The starting design is a nanobody with no confidently predicted pose on its target, a bacterial XRE family transcriptional regulator.

Target: MSRPRIPVDTAKARALGETLREFRKELGLSQEEYAFRCGLDRTYVSGVERGVRNPTFQVICRFAATLDVNLESFFRQVDSRLDS

Starting nanobody: QVQLQESGGGLVQAGGSLRLSCTYSGQISDTYIFGWFRQAPGKERETVATILVKLGVTQYADAVKGRFTISRDNAKDTVYLEMNSLKPEDTAVYYCASGRGGGTLRKVLNWGQGTQVTVSS

Predicted starting complex, target first:
């Protein structure tokens, strides 16, 4: 018996990925350096930034913690990219 | 090598407002974040608010959320802390800081001299 699937929200996946990329770039980190700090593969980080991977909540928490940004601030930036 | 100078401190009654200014100069190429910290007598210095240089993302200590606003005017090379609804508990020396370390300014590279804010009951 398969689990119900929730449709992928591509707009939100892209907003999340763009947010992550801009925070990473502001900190002066390559994808490789950031992935290392998060304990993830560079290819995974690249996929999230491009909006082609849907990270779990725990991974999102790790992203925000590594940026030293609380979740409220992180998701305000995500929302700002959805309002355009 | 960033030089920071605070101004705007003073004495204010509870419920009042004050705006602190921090003028920065020098080479800011290694500066990713500005922040305001405060230290009350006998207490440790604590973060009040931070602002990222490029994205403008702000973060606040819980004790000041909704009452304080950090902002940056790039044209004037100044970071502000607008303080409203001031309480006696806000009495402290307020310090401007710059550096890096993500959104909480974990690596302070430069401190200002501090400006006293006193809130009378």
């Amino acid at each position: 018996m398969s689990r119900p699937r929730i449709p992928v929200d591509t707009a939100k996946a892209r907003a999340l990925g763009e947010t992550l990329r801009e925070f990473r770039k502001e900190l002066g980190l390559s994808q490789e350096e950031y992935a290392f700090r998060c304990g993830l593969d560079r290819t995974y980080v690249s996929g999230v930034e491009r909006g082609v991977r849907n990270p779990t909540f725990q991974v999102i928490c790790r992203f925000a913690a590594t940026l030293d940004v609380n979740l409220e601030s992180f998701f305000r930036q995500v929302d700002s990219r959805l309002d355009s | 090598q960033v030089q920071l100078q605070e101004s705007g401190g003073g004495l204010v009654q509870a419920g009042g407002s004050l705006r602190l200014s921090c003028t920065y100069s020098g080479q800011i190429s290694d500066t990713y974040i500005f922040g305001w910290f405060r230290q009350a007598p006998g207490k440790e210095r604590e973060t009040v608010a931070t602002i990222l240089v490029k994205l403008g993302v702000t973060q606040y200590a819980d004790a000041v959320k909704g009452r304080f606003t950090i902002s940056r005017d790039n044209a004037k090379d100044t970071v502000y802390l607008e303080m409203n609804s001031l309480k006696p508990e806000d009495t402290a020396v307020y310090y401007c800081a710059s550096g890096r370390g993500g959104g909480t300014l974990r690596k302070v590279l430069n401190w200002g001299q501090g400006t006293q804010v006193t809130v009378s009951s």

Every structure and effect on binding here is computed rather than measured. Numbering runs sequentially along each chain, not by an antibody scheme.

We begin with L55M/T104V, in CDR2 and CDR3, where the old residues have no contacts we can assign. Following these mutations, the complex shows improved predicted binding, and this mutant becomes the running best. Met55 packs against target Glu22, Phe23 and Gln77, with a backbone hydrogen bond to Glu26, while Val104 rests on Asp68. Flexible methionine may mould well to this helical surface, though either mutation could be responsible.

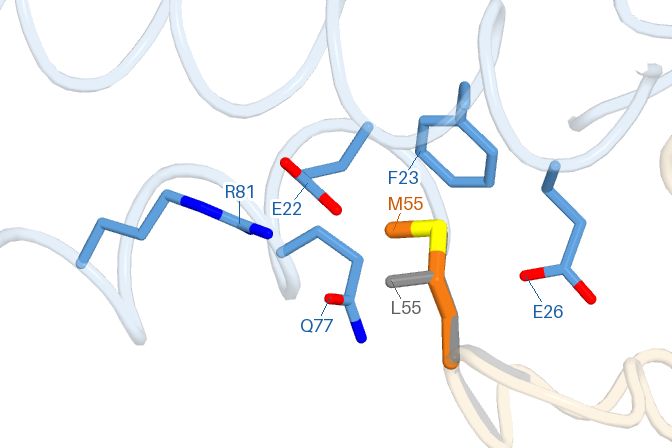
L55M beside target Glu22, Phe23, Glu26 and Gln77, with the old side chain gray, the new one orange and the target's residues blue. The close-ups each come from a single predicted structure, whose polar contacts are dashed; the discussion ignores those that don't recur across predictions.

Next is K54R/G56P in CDR2. Lys54 packs on target Glu26 and hydrogen-bonds to it through the backbone; Gly56 has no steady partner. This form is predicted to grip less tightly. Pro56 reaches Gln77, but Arg54 only grazes Glu26 and Met55 loses its bond there, which may outweigh the gain.

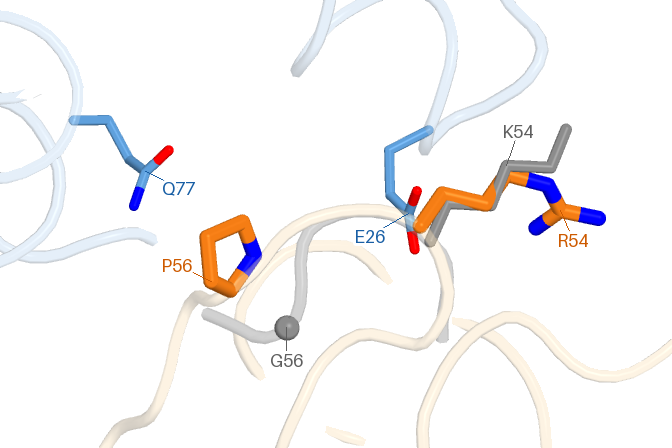
K54R/G56P with target Glu26 and Gln77.

G56P/G103K pairs that proline with a CDR3 mutation. Gly103 bonds backbone to backbone with target Leu67 and Asp68. If we introduce both, we see far looser predicted binding, with no reliable pose. A side chain at 103 may disrupt that close approach.

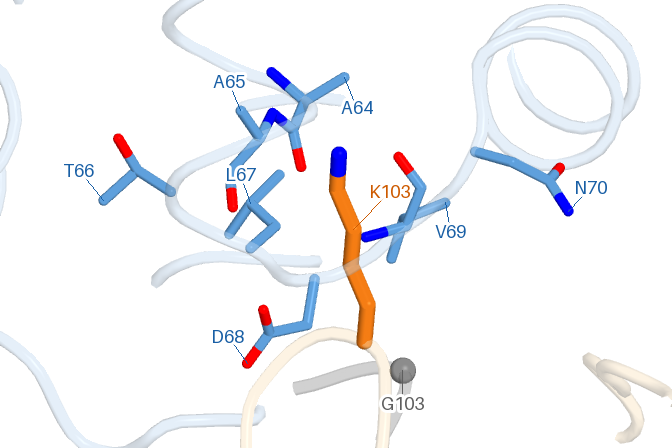
G103K, laid onto the earlier pose, near target Leu67 and Asp68.

K54R/G103K alters the same Glu26 contact and Leu67/Asp68 backbone bonds. Its computed effect is unfavorable. Arg54 forms salt bridges with target Glu22 and Glu26, but Lys103 finds no steady partner, and the binder's Val104 and Arg106 leave Asp68. The new charge pairs apparently cannot make up for detaching CDR3.

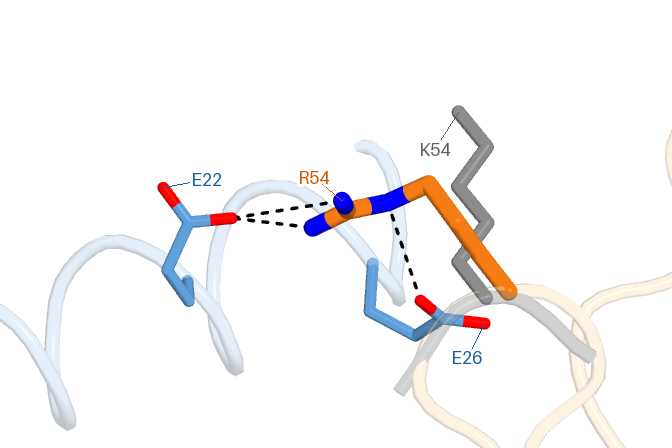
K54R with target Glu22 and Glu26.

G56P/G99K replaces two glycines that lack steady contacts, in CDR2 and CDR3. This mutant is predicted to outperform the running best, and replaces it. Lys99 forms a salt bridge with target Asp68, and Pro56 makes a backbone hydrogen bond to Gln77. The pose shifts: the binder's Tyr32 gains Glu26 and the Leu67 backbone, Leu52 moves from Glu26 to Val69, and residues 53 and 54 lose their backbone bonds to Glu26. Since proline also appears in two poorer mutants, the new charge pair is the likelier driver, though it is never tested alone.

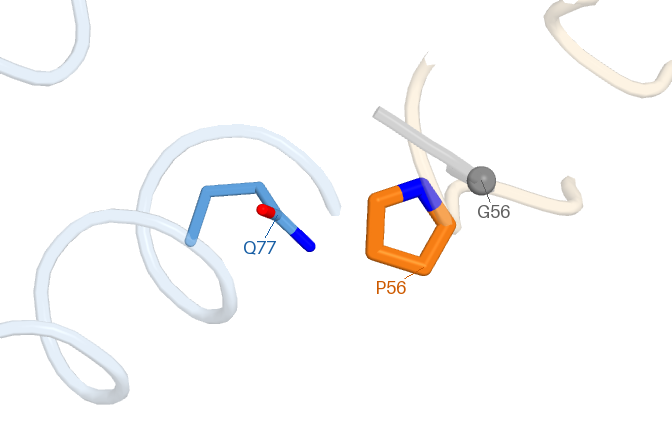
G56P with target Gln77.

Now take M55Y/P56H. Met55 lies against target Glu22, Phe23, Glu26 and Gln77, and Pro56 bonds to Gln77. The pair makes for a much worse binder in the prediction, without a dependable pose. Two aromatic rings may fit poorly here, and the loop loses proline's rigidity.

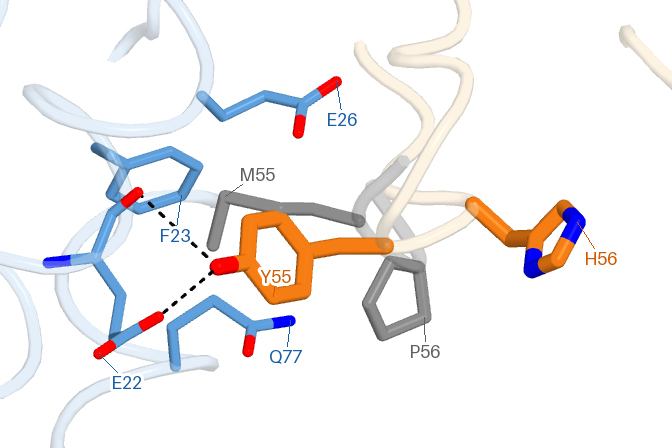
M55Y/P56H with target Glu22, Phe23, Glu26 and Gln77.

M55D/Q59H changes that methionine together with CDR2's Gln59, which hydrogen-bonds to target Asn70, Ser73 and the backbone of Asp68 and Asn70, and packs on Val69. Following these mutations, predicted binding is severely impaired, and no pose is trustworthy. Aspartate would bring negative charge beside two glutamates, and histidine may not reproduce glutamine's bonds.

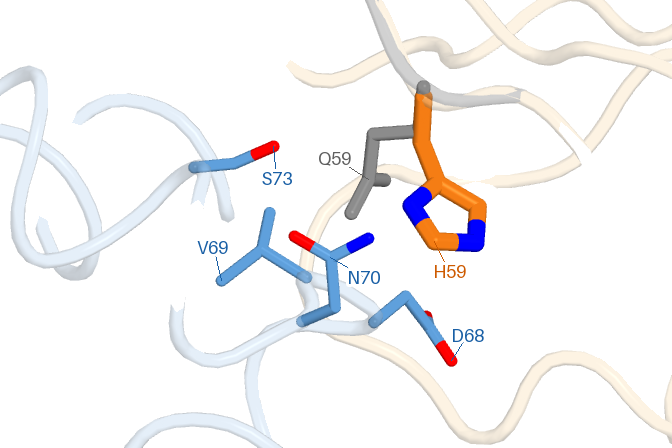
Q59H, laid onto the earlier pose, with target Asp68, Val69, Asn70 and Ser73.

Q59P/V104W replaces Gln59 again, along with Val104, whose backbone now bonds to target Arg37. This form is expected to grip far less tightly, and it has no settled pose. Proline cannot donate hydrogen bonds, and tryptophan may be too bulky.

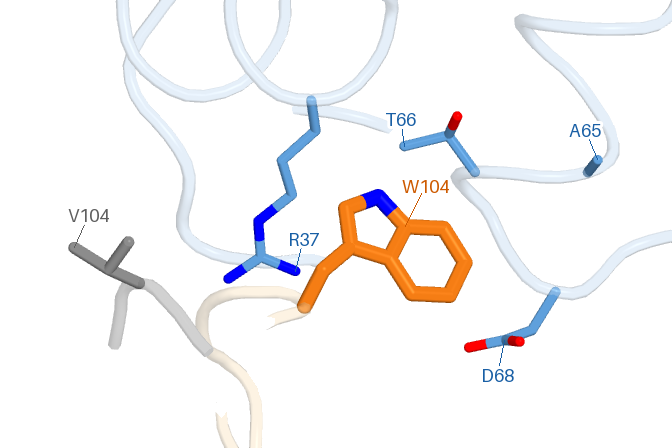
V104W, laid onto the earlier pose, near target Arg37 and Asp68.

In P56V/G102S, the old proline bonds to target Gln77, and CDR3's Gly102 pairs its backbone with that of Leu27. If we introduce these mutations, predicted binding is looser. Val56 holds nothing steadily, and Ser102 merely brushes Leu27, Gly28 and Arg37. Binder residues 52 to 54 recover contacts with Glu26, but seemingly these cannot offset the two lost bonds.

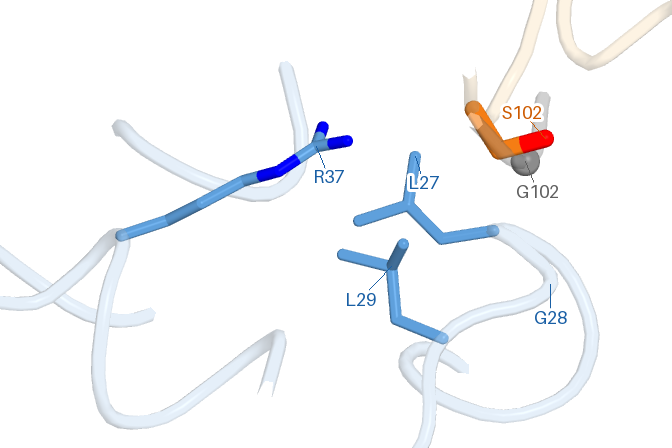
G102S with target Leu27, Gly28, Leu29 and Arg37.

V57P/G102D changes Gly102 alongside CDR2's Val57, which packs on target Phe23 and Gln77. The computed effect is strongly unfavorable, leaving no credible pose. A second consecutive proline may distort CDR2, while aspartate may obstruct the backbone pairing with Leu27.

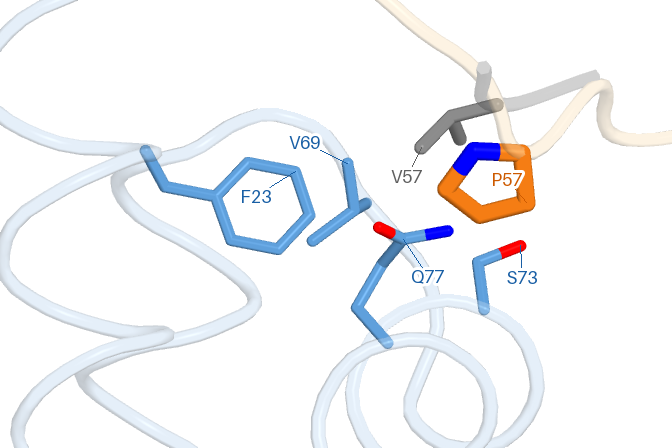
V57P, laid onto the earlier pose, with target Phe23, Val69, Ser73 and Gln77.

G101I/G102S replaces neighboring CDR3 glycines, one skimming target Leu27 and the other bonded to it. This mutant is predicted to underperform the running best. Ile101 packs on Leu27 and the binder's Ile33 on Asp68, but Ser102 loses the backbone bond, Tyr32 leaves Glu26 and Met55 leaves Gln77. Even a small side chain at 102 may be too much.

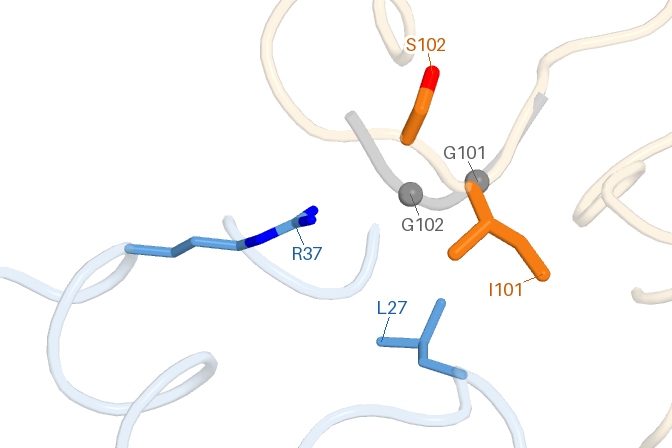
G101I/G102S, with the old binder laid onto the new pose, near target Leu27 and Arg37.

Consider Y32R/M55L. CDR1's Tyr32 packs on target Glu26, Leu27 and Leu67 and bonds to the Leu67 backbone, while Met55 covers the Phe23 patch. Together they make for a far worse predicted binder, whose placement is uncertain. Arginine probably suits the leucines less than a ring does, and branched leucine may fit less readily than methionine.

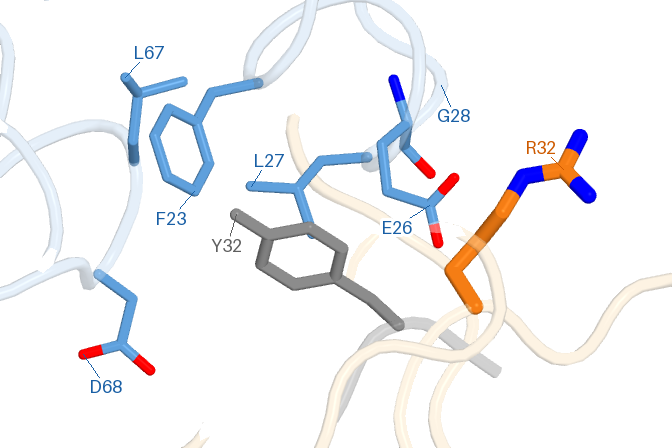
Y32R with target Phe23, Glu26, Leu27 and Leu67.

We return to K54R/G103K, now with Pro56 and Lys99 present. Lys54 packs on target Glu26, and Gly103 lightly touches Leu29 and Arg37. Following these mutations, the complex shows improved predicted binding, giving a new running best. Arg54 packs and forms a salt bridge with Glu26, and Lys103 does both with Glu33. The same pair probably fares differently because the pose has shifted: position 103 has no Leu67/Asp68 bonds to lose, and an acid is within reach.

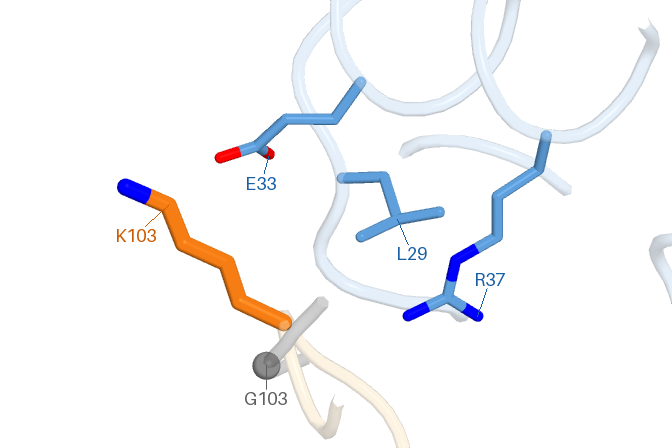
G103K with target Leu29, Glu33 and Arg37.

R106S/K107T removes two CDR3 charges with no steady target partners. This form is predicted to grip about as tightly, so the running best stays. Neither new residue engages the target. Lys103 loses its salt bridge with Glu33, suggesting that this bridge is not essential.

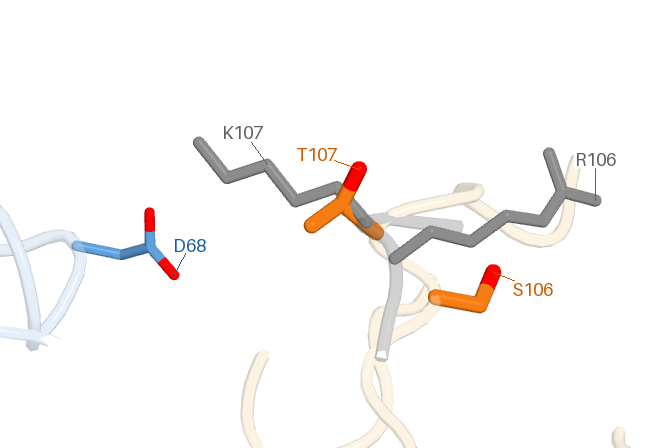
R106S/K107T near target Asp68.

I33S/T58S trims CDR1's Ile33 and CDR2's Thr58, which graze target Asp68 and Ser73, respectively. If we introduce both, predicted binding holds roughly steady, and we keep the running best. Ser33 has no steady contact and Ser58 still brushes Ser73, so both positions seem peripheral.

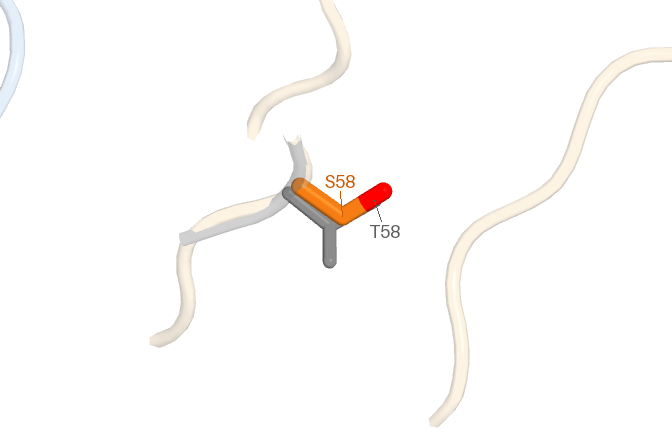
T58S, with no target residue close enough to draw.

I33K/M55Y changes that lightly touching isoleucine and Met55, which packs on target Glu22, Phe23 and Glu26. The computed effect is strongly unfavorable, with no convincing pose. Tyrosine is the natural suspect, since serine is tolerated at 33, but lysine there could also be at fault.

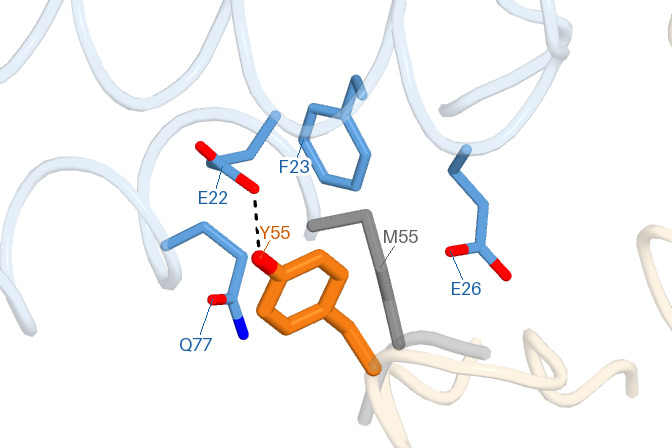
M55Y with target Glu22, Phe23, Glu26 and Gln77.

The overall best carries K54R/L55M/G56P/G99K/G103K/T104V. It is predicted to bind far better than the start, with moderate confidence in its interface.

Final nanobody: QVQLQESGGGLVQAGGSLRLSCTYSGQISDTYIFGWFRQAPGKERETVATILVRMPVTQYADAVKGRFTISRDNAKDTVYLEMNSLKPEDTAVYYCASKRGGKVLRKVLNWGQGTQVTVSS

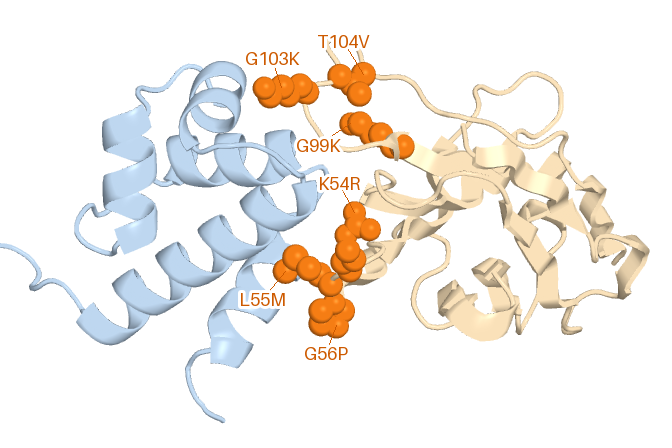
The final complex, with the target pale blue, the binder pale orange and the side chains that differ from the start as orange spheres.

What does this target want? The predictions favor nonpolar packing over its Phe23, Leu27, Leu67 and Val69, supplied by the binder's aromatic Tyr32, flexible Met55, Leu52 and Val57. Around that patch they favor positive side chains that reach target acids: Arg54 to Glu26, Lys99 to Asp68, Lys103 to Glu33 and framework Lys65 to Glu72. They also favor keeping hydrogen bonds, from Gln59 to the Asp68–Ser73 stretch, from Pro56's backbone to Gln77, and from the backbone of Gly102 to Leu27 and Arg37.

They disfavor replacing Met55 or Gln59, adding a side chain at 102, and trading backbone bonds for a charge without a partner. Positions 58, 106 and 107 tolerate small polar residues, as does 33. Because every mutant changes two residues, each single-position preference remains an inference.